# Tuning a minibinder against an ArsR family regulator

The target is a bacterial ArsR family transcriptional regulator.

Target sequence: MIKAVAISAFGALAHEHRLQVFRMLIRKGPGGISAGDIAHRLGVPPSSLSFHLGQLERAGLIKSWRDQRRIIYAADIDGTRRVLTFLTEDCCDGHPEICGGLIAGNKARKGTPQRN

Starting binder: GEKEKIMKILIKVFKAMIKKLKKDGNKKDAKKLEKKYKKAKKSKSLKEMIKLFEMIKKAVSKMEKPSEDLIFLLLIARGLLFLLKNQ

Nothing here comes from a binding experiment: every structure and every outcome is a prediction.

## The binder's helix 1

What does I6->T + V13->W do? Both residues sit in helix 1 of the starting design, which has no reliably modelled position on the target, so their contacts are unknown.

Prediction: This variant underperforms in silico. Its placement is also uncertain, and the two effects cannot be separated.

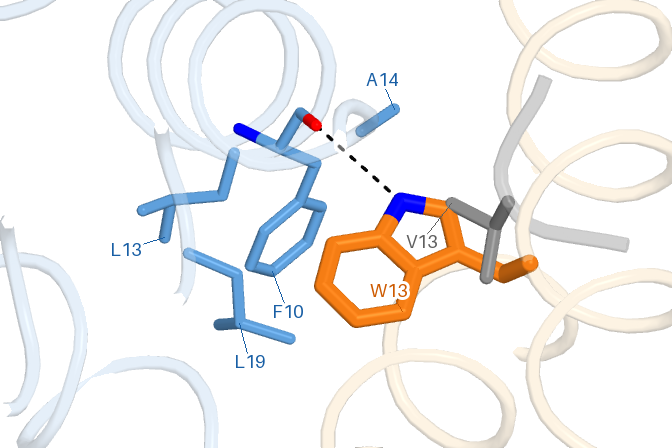
V13->W near target F10, L13, A14 and L19, with the old side chain gray, the new one orange and target residues blue. In every panel, a dashed line is a polar contact in that particular model; the text counts only contacts that most of the models share.

How does K23->N fare? This helix 1 lysine also has no known partner.

Prediction: Computed binding stays about level. Trading the charge for a short amide leaves the docking unresolved.

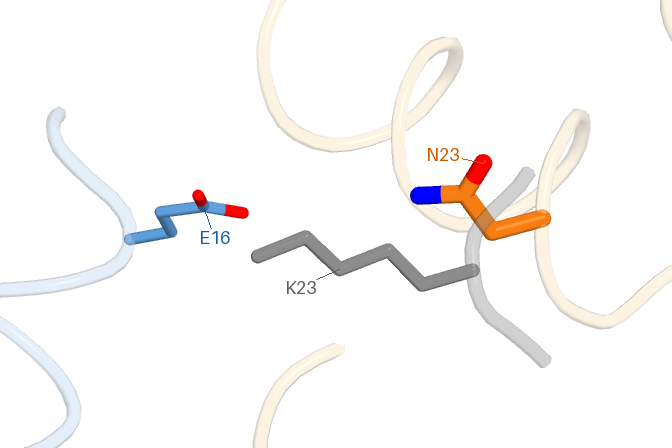
K23->N near target E16.

And E2->Q, which neutralizes an unplaced acid at the start of the helix?

Prediction: Again, little changes in silico. No dependable pose emerges, and the starting sequence remains the working design.

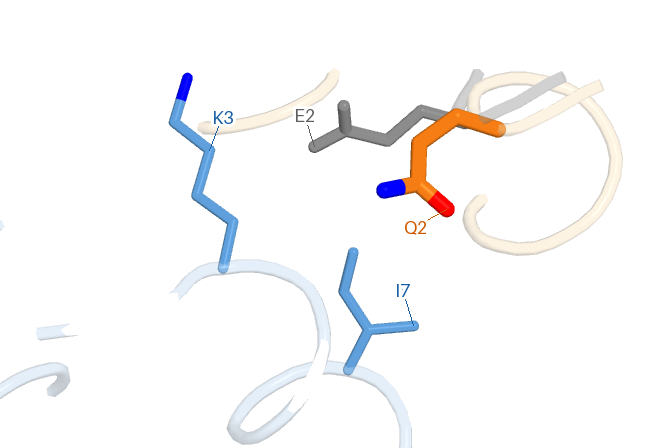
E2->Q near target K3 and I7.

## Helix 4 and the target's hydrophobic face

What happens with L80->T, at a helix 4 leucine whose contacts are likewise unknown?

Prediction: The variant is a far better predicted binder and becomes the working design. The complex now has a credible pose, with T80 just grazing target F10. So light a contact hardly explains the gain, but the smaller side chain may let neighboring residues settle against the target.

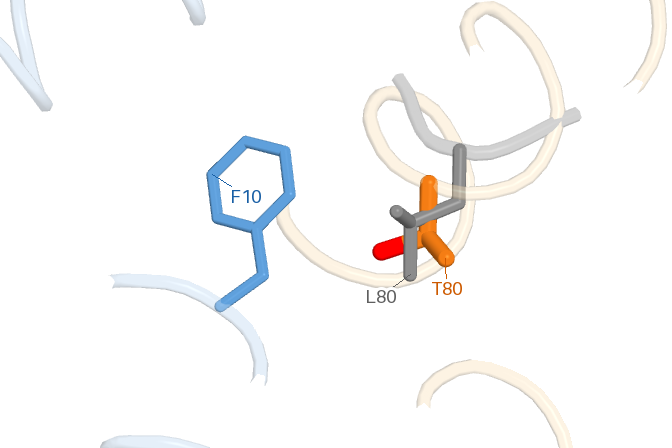
L80->T beside target F10.

Does L83->M change things? The binder's leucine lies against target F10 and F86.

Prediction: Computed binding goes down sharply. Methionine keeps both partners and reaches target I7, but binder F82 loses target F86. A longer, more flexible chain may disturb the packing next door.

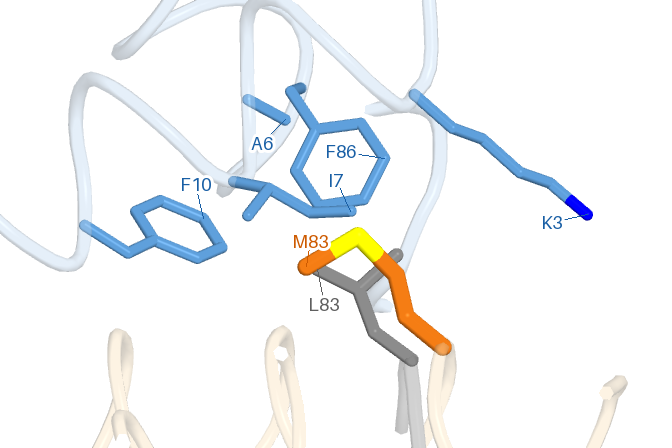
L83->M among target K3, A6, I7, F10 and F86.

What about I76->F, where the isoleucine nestles against target F10 and L13?

Prediction: This is expected to be a much weaker binder, and its pose is no longer reliable. The rigid ring is probably too bulky for the space that isoleucine fills.

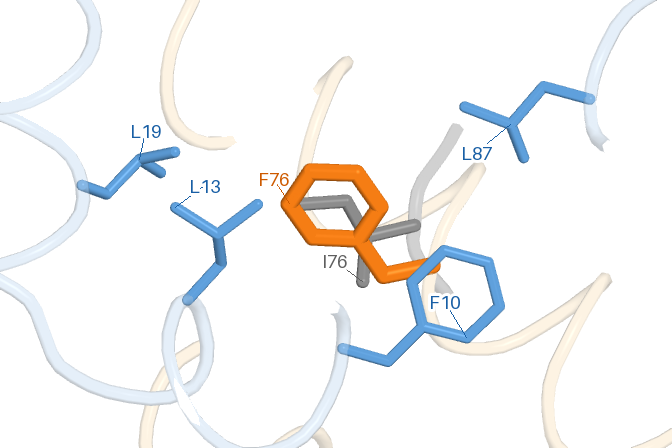
I76->F near target F10, L13, L19 and L87.

How does F82->Y compare? The binder's phenylalanine rests on target F86 and C91.

Prediction: The two perform about equally in silico, and the working design keeps F82. Tyrosine loses C91 but holds F86, which suggests that the contact between rings matters more.

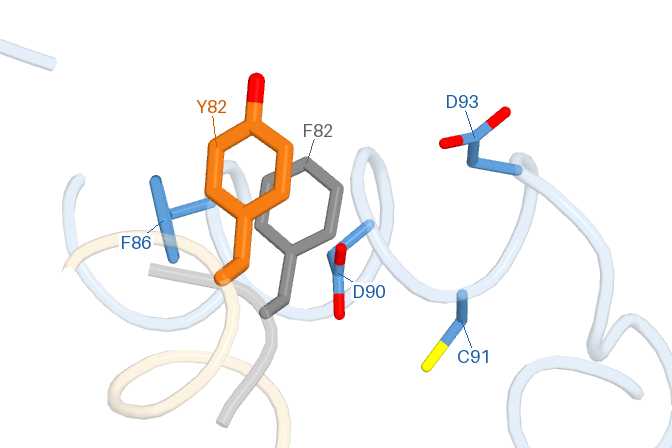
F82->Y near target F86, D90, C91 and D93.

What does the same swap do at F72->Y, where the ring meets target L13, L19, F22 and L87?

Prediction: The variant underperforms badly in silico and cannot be placed with confidence. Burying a hydroxyl among these nonpolar side chains is likely to be costly.

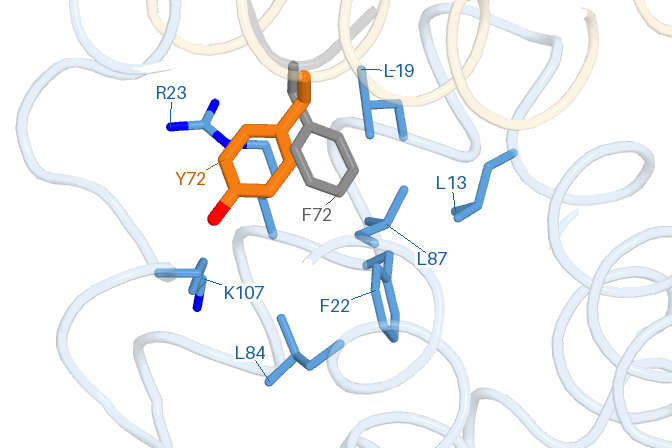
F72->Y near target L13, L19, F22, R23, L84 and L87.

## The charged border and its neighbors

What follows from K19->G + F82->N? In helix 1, K19 lies against target E16 and forms a salt bridge with it, while F82 covers target F86 and C91.

Prediction: Computed binding goes down. Glycine makes no lasting contact, and asparagine merely brushes target D90. The lost ion pair, the lost aromatic packing or glycine's tendency to loosen helices could each contribute.

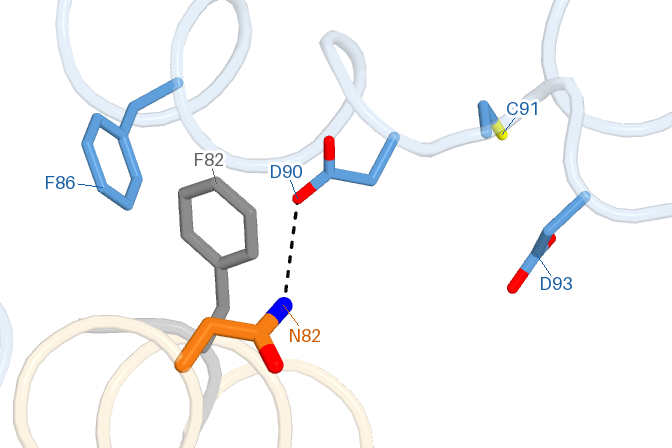
F82->N near target F86, D90, C91 and D93.

How does D69->E play out? This helix 4 aspartate touches target L19 and R23, forming a salt bridge with the arginine.

Prediction: The result is a far poorer predicted binder. Glutamate keeps the same contacts, so they do not explain the drop. Binder L75 does lose target L102, perhaps because the longer acid shifts the helix.

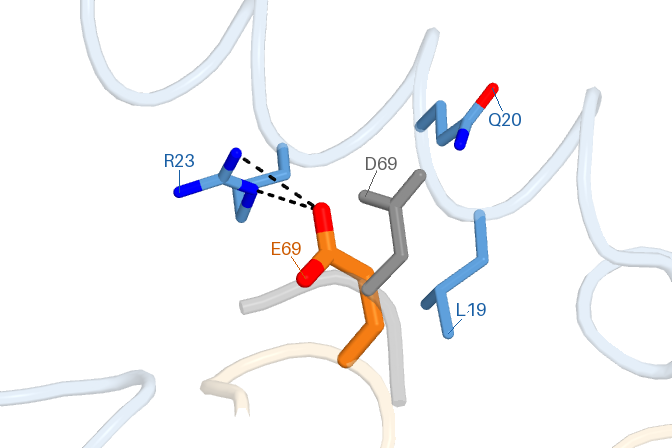
D69->E near target L19, Q20 and R23.

What comes of A16->V, at a helix 1 alanine with no persistent target contact?

Prediction: The variant outperforms the working design by a wide margin in silico and takes its place. Valine reaches target H15 and E16, and binder F72 gains contact with target R23. The added methyl groups plausibly fill a gap and help seat the binder.

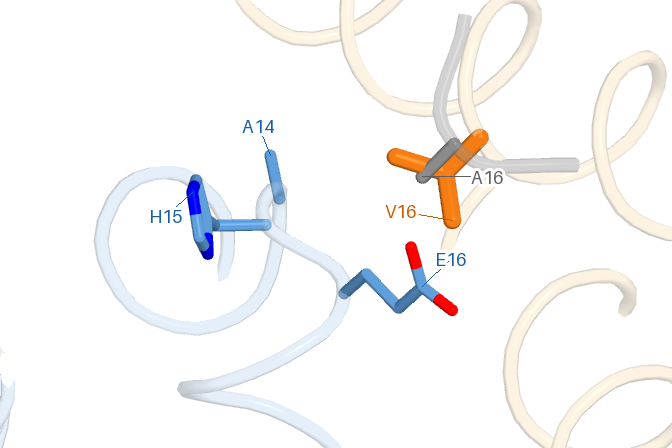
A16->V beside target A14, H15 and E16.

## The far end of helix 4

What is the effect of R78->T? The binder's arginine hydrogen-bonds to the backbone of target C91 and leans on C92.

Prediction: Computed binding falls steeply. Threonine only skims target C91 and I98, and binder F72 loses target L87, although L83 picks up target I7. Threonine is probably too short to replace the hydrogen bond.

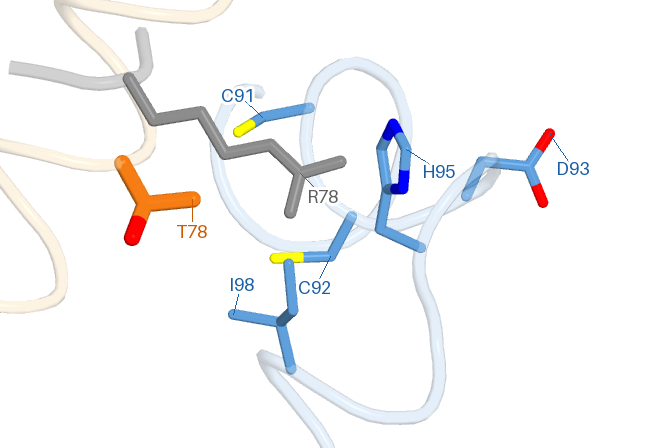
R78->T near target C91, C92, D93, H95 and I98.

How does L83->M fare with V16 in place? The leucine now contacts target K3, F10 and F86.

Prediction: It is again a poorer predicted binder, though by less. Methionine adds target A6 and I7, and binder R78 gains packing on target C91, but V16 loses target H15. Both attempts suggest that leucine's compact shape is worth more than extra reach.

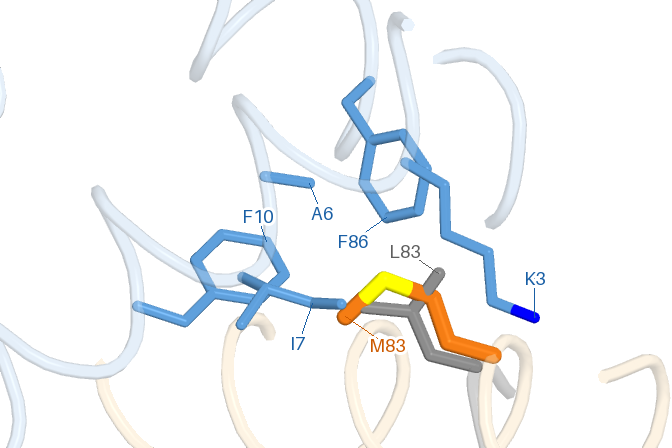
L83->M among target K3, A6, I7, F10 and F86.

## Helix 1 and the central patch

What does K5->R bring, where the helix 1 lysine lies along target I7?

Prediction: Computed binding is essentially unchanged, and K5 stays. Arginine touches the same residue, presumably through a similar hydrocarbon stem, while binder R78 gains target L102.

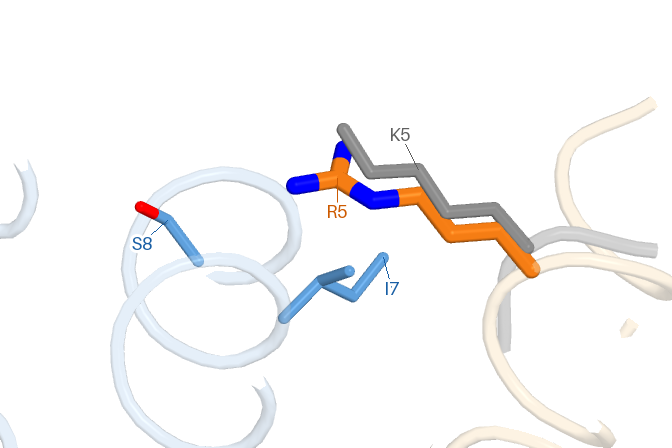
K5->R near target I7 and S8.

How about K12->Q + T80->L? Binder K12 only grazes target A14, as T80 does target F10.

Prediction: The pair is expected to be a weaker binder. Glutamine meets A14 and hydrogen-bonds to its backbone, while leucine presses on F10. Binder E68 and L83 gain contacts, but V16, F72 and F82 lose target H15, R23 and F86, respectively. The earlier result at position 80 makes leucine the likelier cause, though this variant does not isolate it.

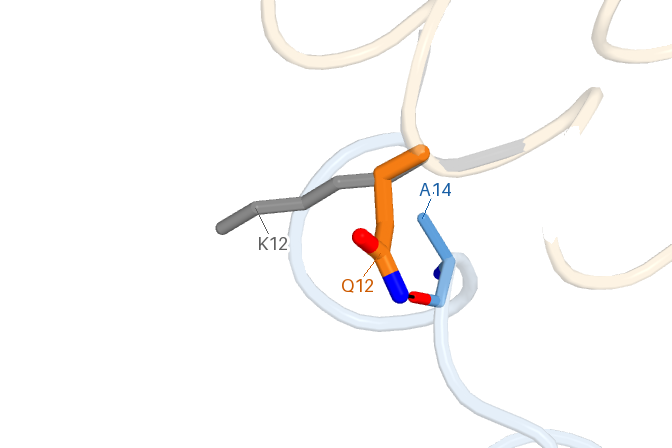
K12->Q beside target A14.

Does K23->R make a difference? The binder's lysine has no regular partner on the target.

Prediction: The variant roughly ties in silico and is not kept. Arginine forms a salt bridge with target E16, but an ion pair at the edge of an interface may be too exposed to add much.

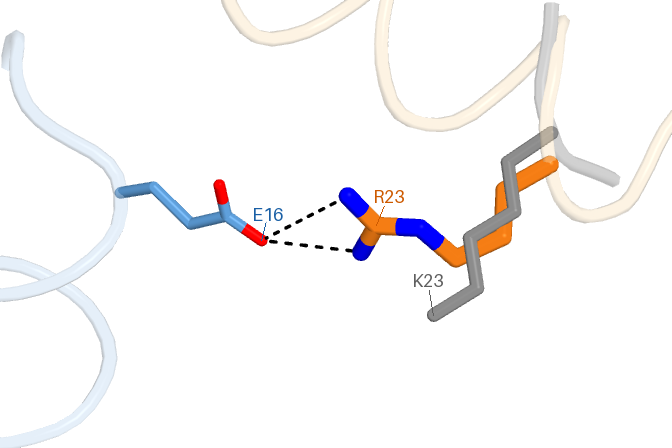
K23->R beside target E16.

What happens with I9->V? This helix 1 isoleucine covers target I7, F10 and G11.

Prediction: Computed binding holds about steady, so the working design stands. Valine keeps F10 and G11 but loses I7. Binder E2 and K5 also leave target I7, E2 loses its salt bridge to target K3, and R78 gains packing on target C91. The lost contacts appear dispensable.

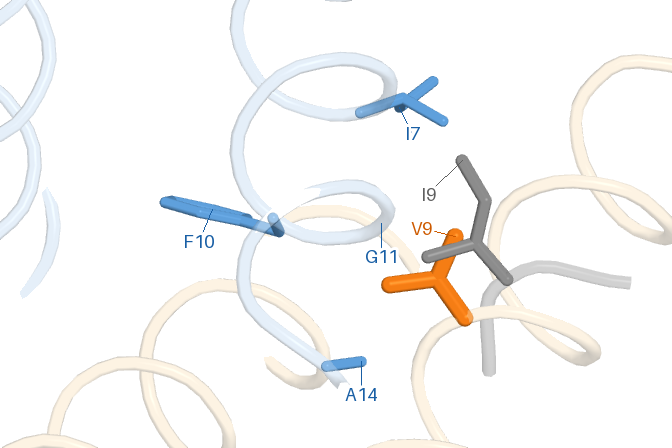
I9->V near target I7, F10, G11 and A14.

What about I9->V + F72->W? Binder I9 has the same partners as before, while F72 sits against target L13, L19, F22, R23 and L87.

Prediction: This variant is a better predicted binder and becomes the working design. Tryptophan keeps target L19, F22 and R23, and trades L13 and L87 for I26 and L84. Binder N86 gains a backbone hydrogen bond to target K3, while E2, K5 and V16 each lose a contact. Because I9->V alone was neutral, tryptophan probably drives the gain. Its broad, mostly nonpolar ring seems to suit this patch where tyrosine's protruding hydroxyl did not.

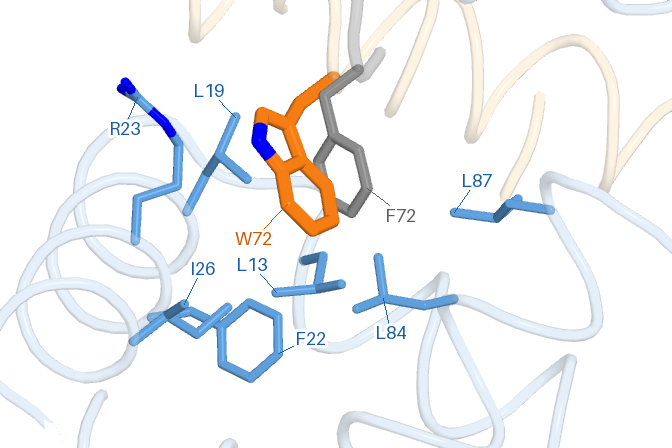
F72->W among target L13, L19, F22, R23, I26, L84 and L87.

## The assembled interface

The best design carries I9->V + A16->V + F72->W + L80->T. It has a confidently modelled interface and is expected to be a far stronger binder than the start.

Final binder: GEKEKIMKVLIKVFKVMIKKLKKDGNKKDAKKLEKKYKKAKKSKSLKEMIKLFEMIKKAVSKMEKPSEDLIWLLLIARGTLFLLKNQ

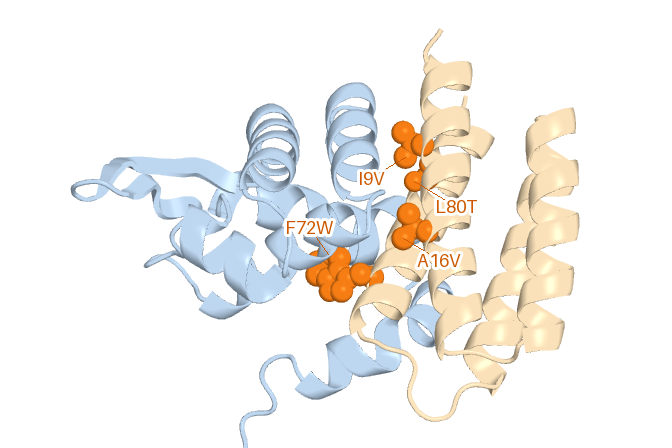
The final complex, with the target pale blue, the binder pale orange and the replaced side chains as orange spheres.

## What this target wants

The predictions favor a closely fitted hydrophobic face on helix 4. Binder W72 covers target L19, F22, R23, I26 and L84, with L73 also on L19. I76 meets target F10 and L13, while F82 and L83 share target F86. Position 72 does best with tryptophan, 76 and 83 with their branched aliphatic residues, and 82 with either phenylalanine or tyrosine. Position 80 prefers threonine to leucine, despite making little contact.

On helix 1, modest nonpolar side chains at 6, 9, 13 and 16 line the target from I7 to E16, and valine at 16 is strongly favored over alanine.

Complementary charges border this core. Binder E68 pairs with target R23 and R27, D69 with target R23, and K19 with target E16, while N86 and Q87 hydrogen-bond to target K3. Arginine at 78 is favored over threonine, although it has no steady contact in the final model.

The predictions argue against tyrosine at 72, phenylalanine at 76, methionine at 83 and a longer acid at 69. Extra contacts alone are a poor guide, since several variants gain them with no rise in computed binding.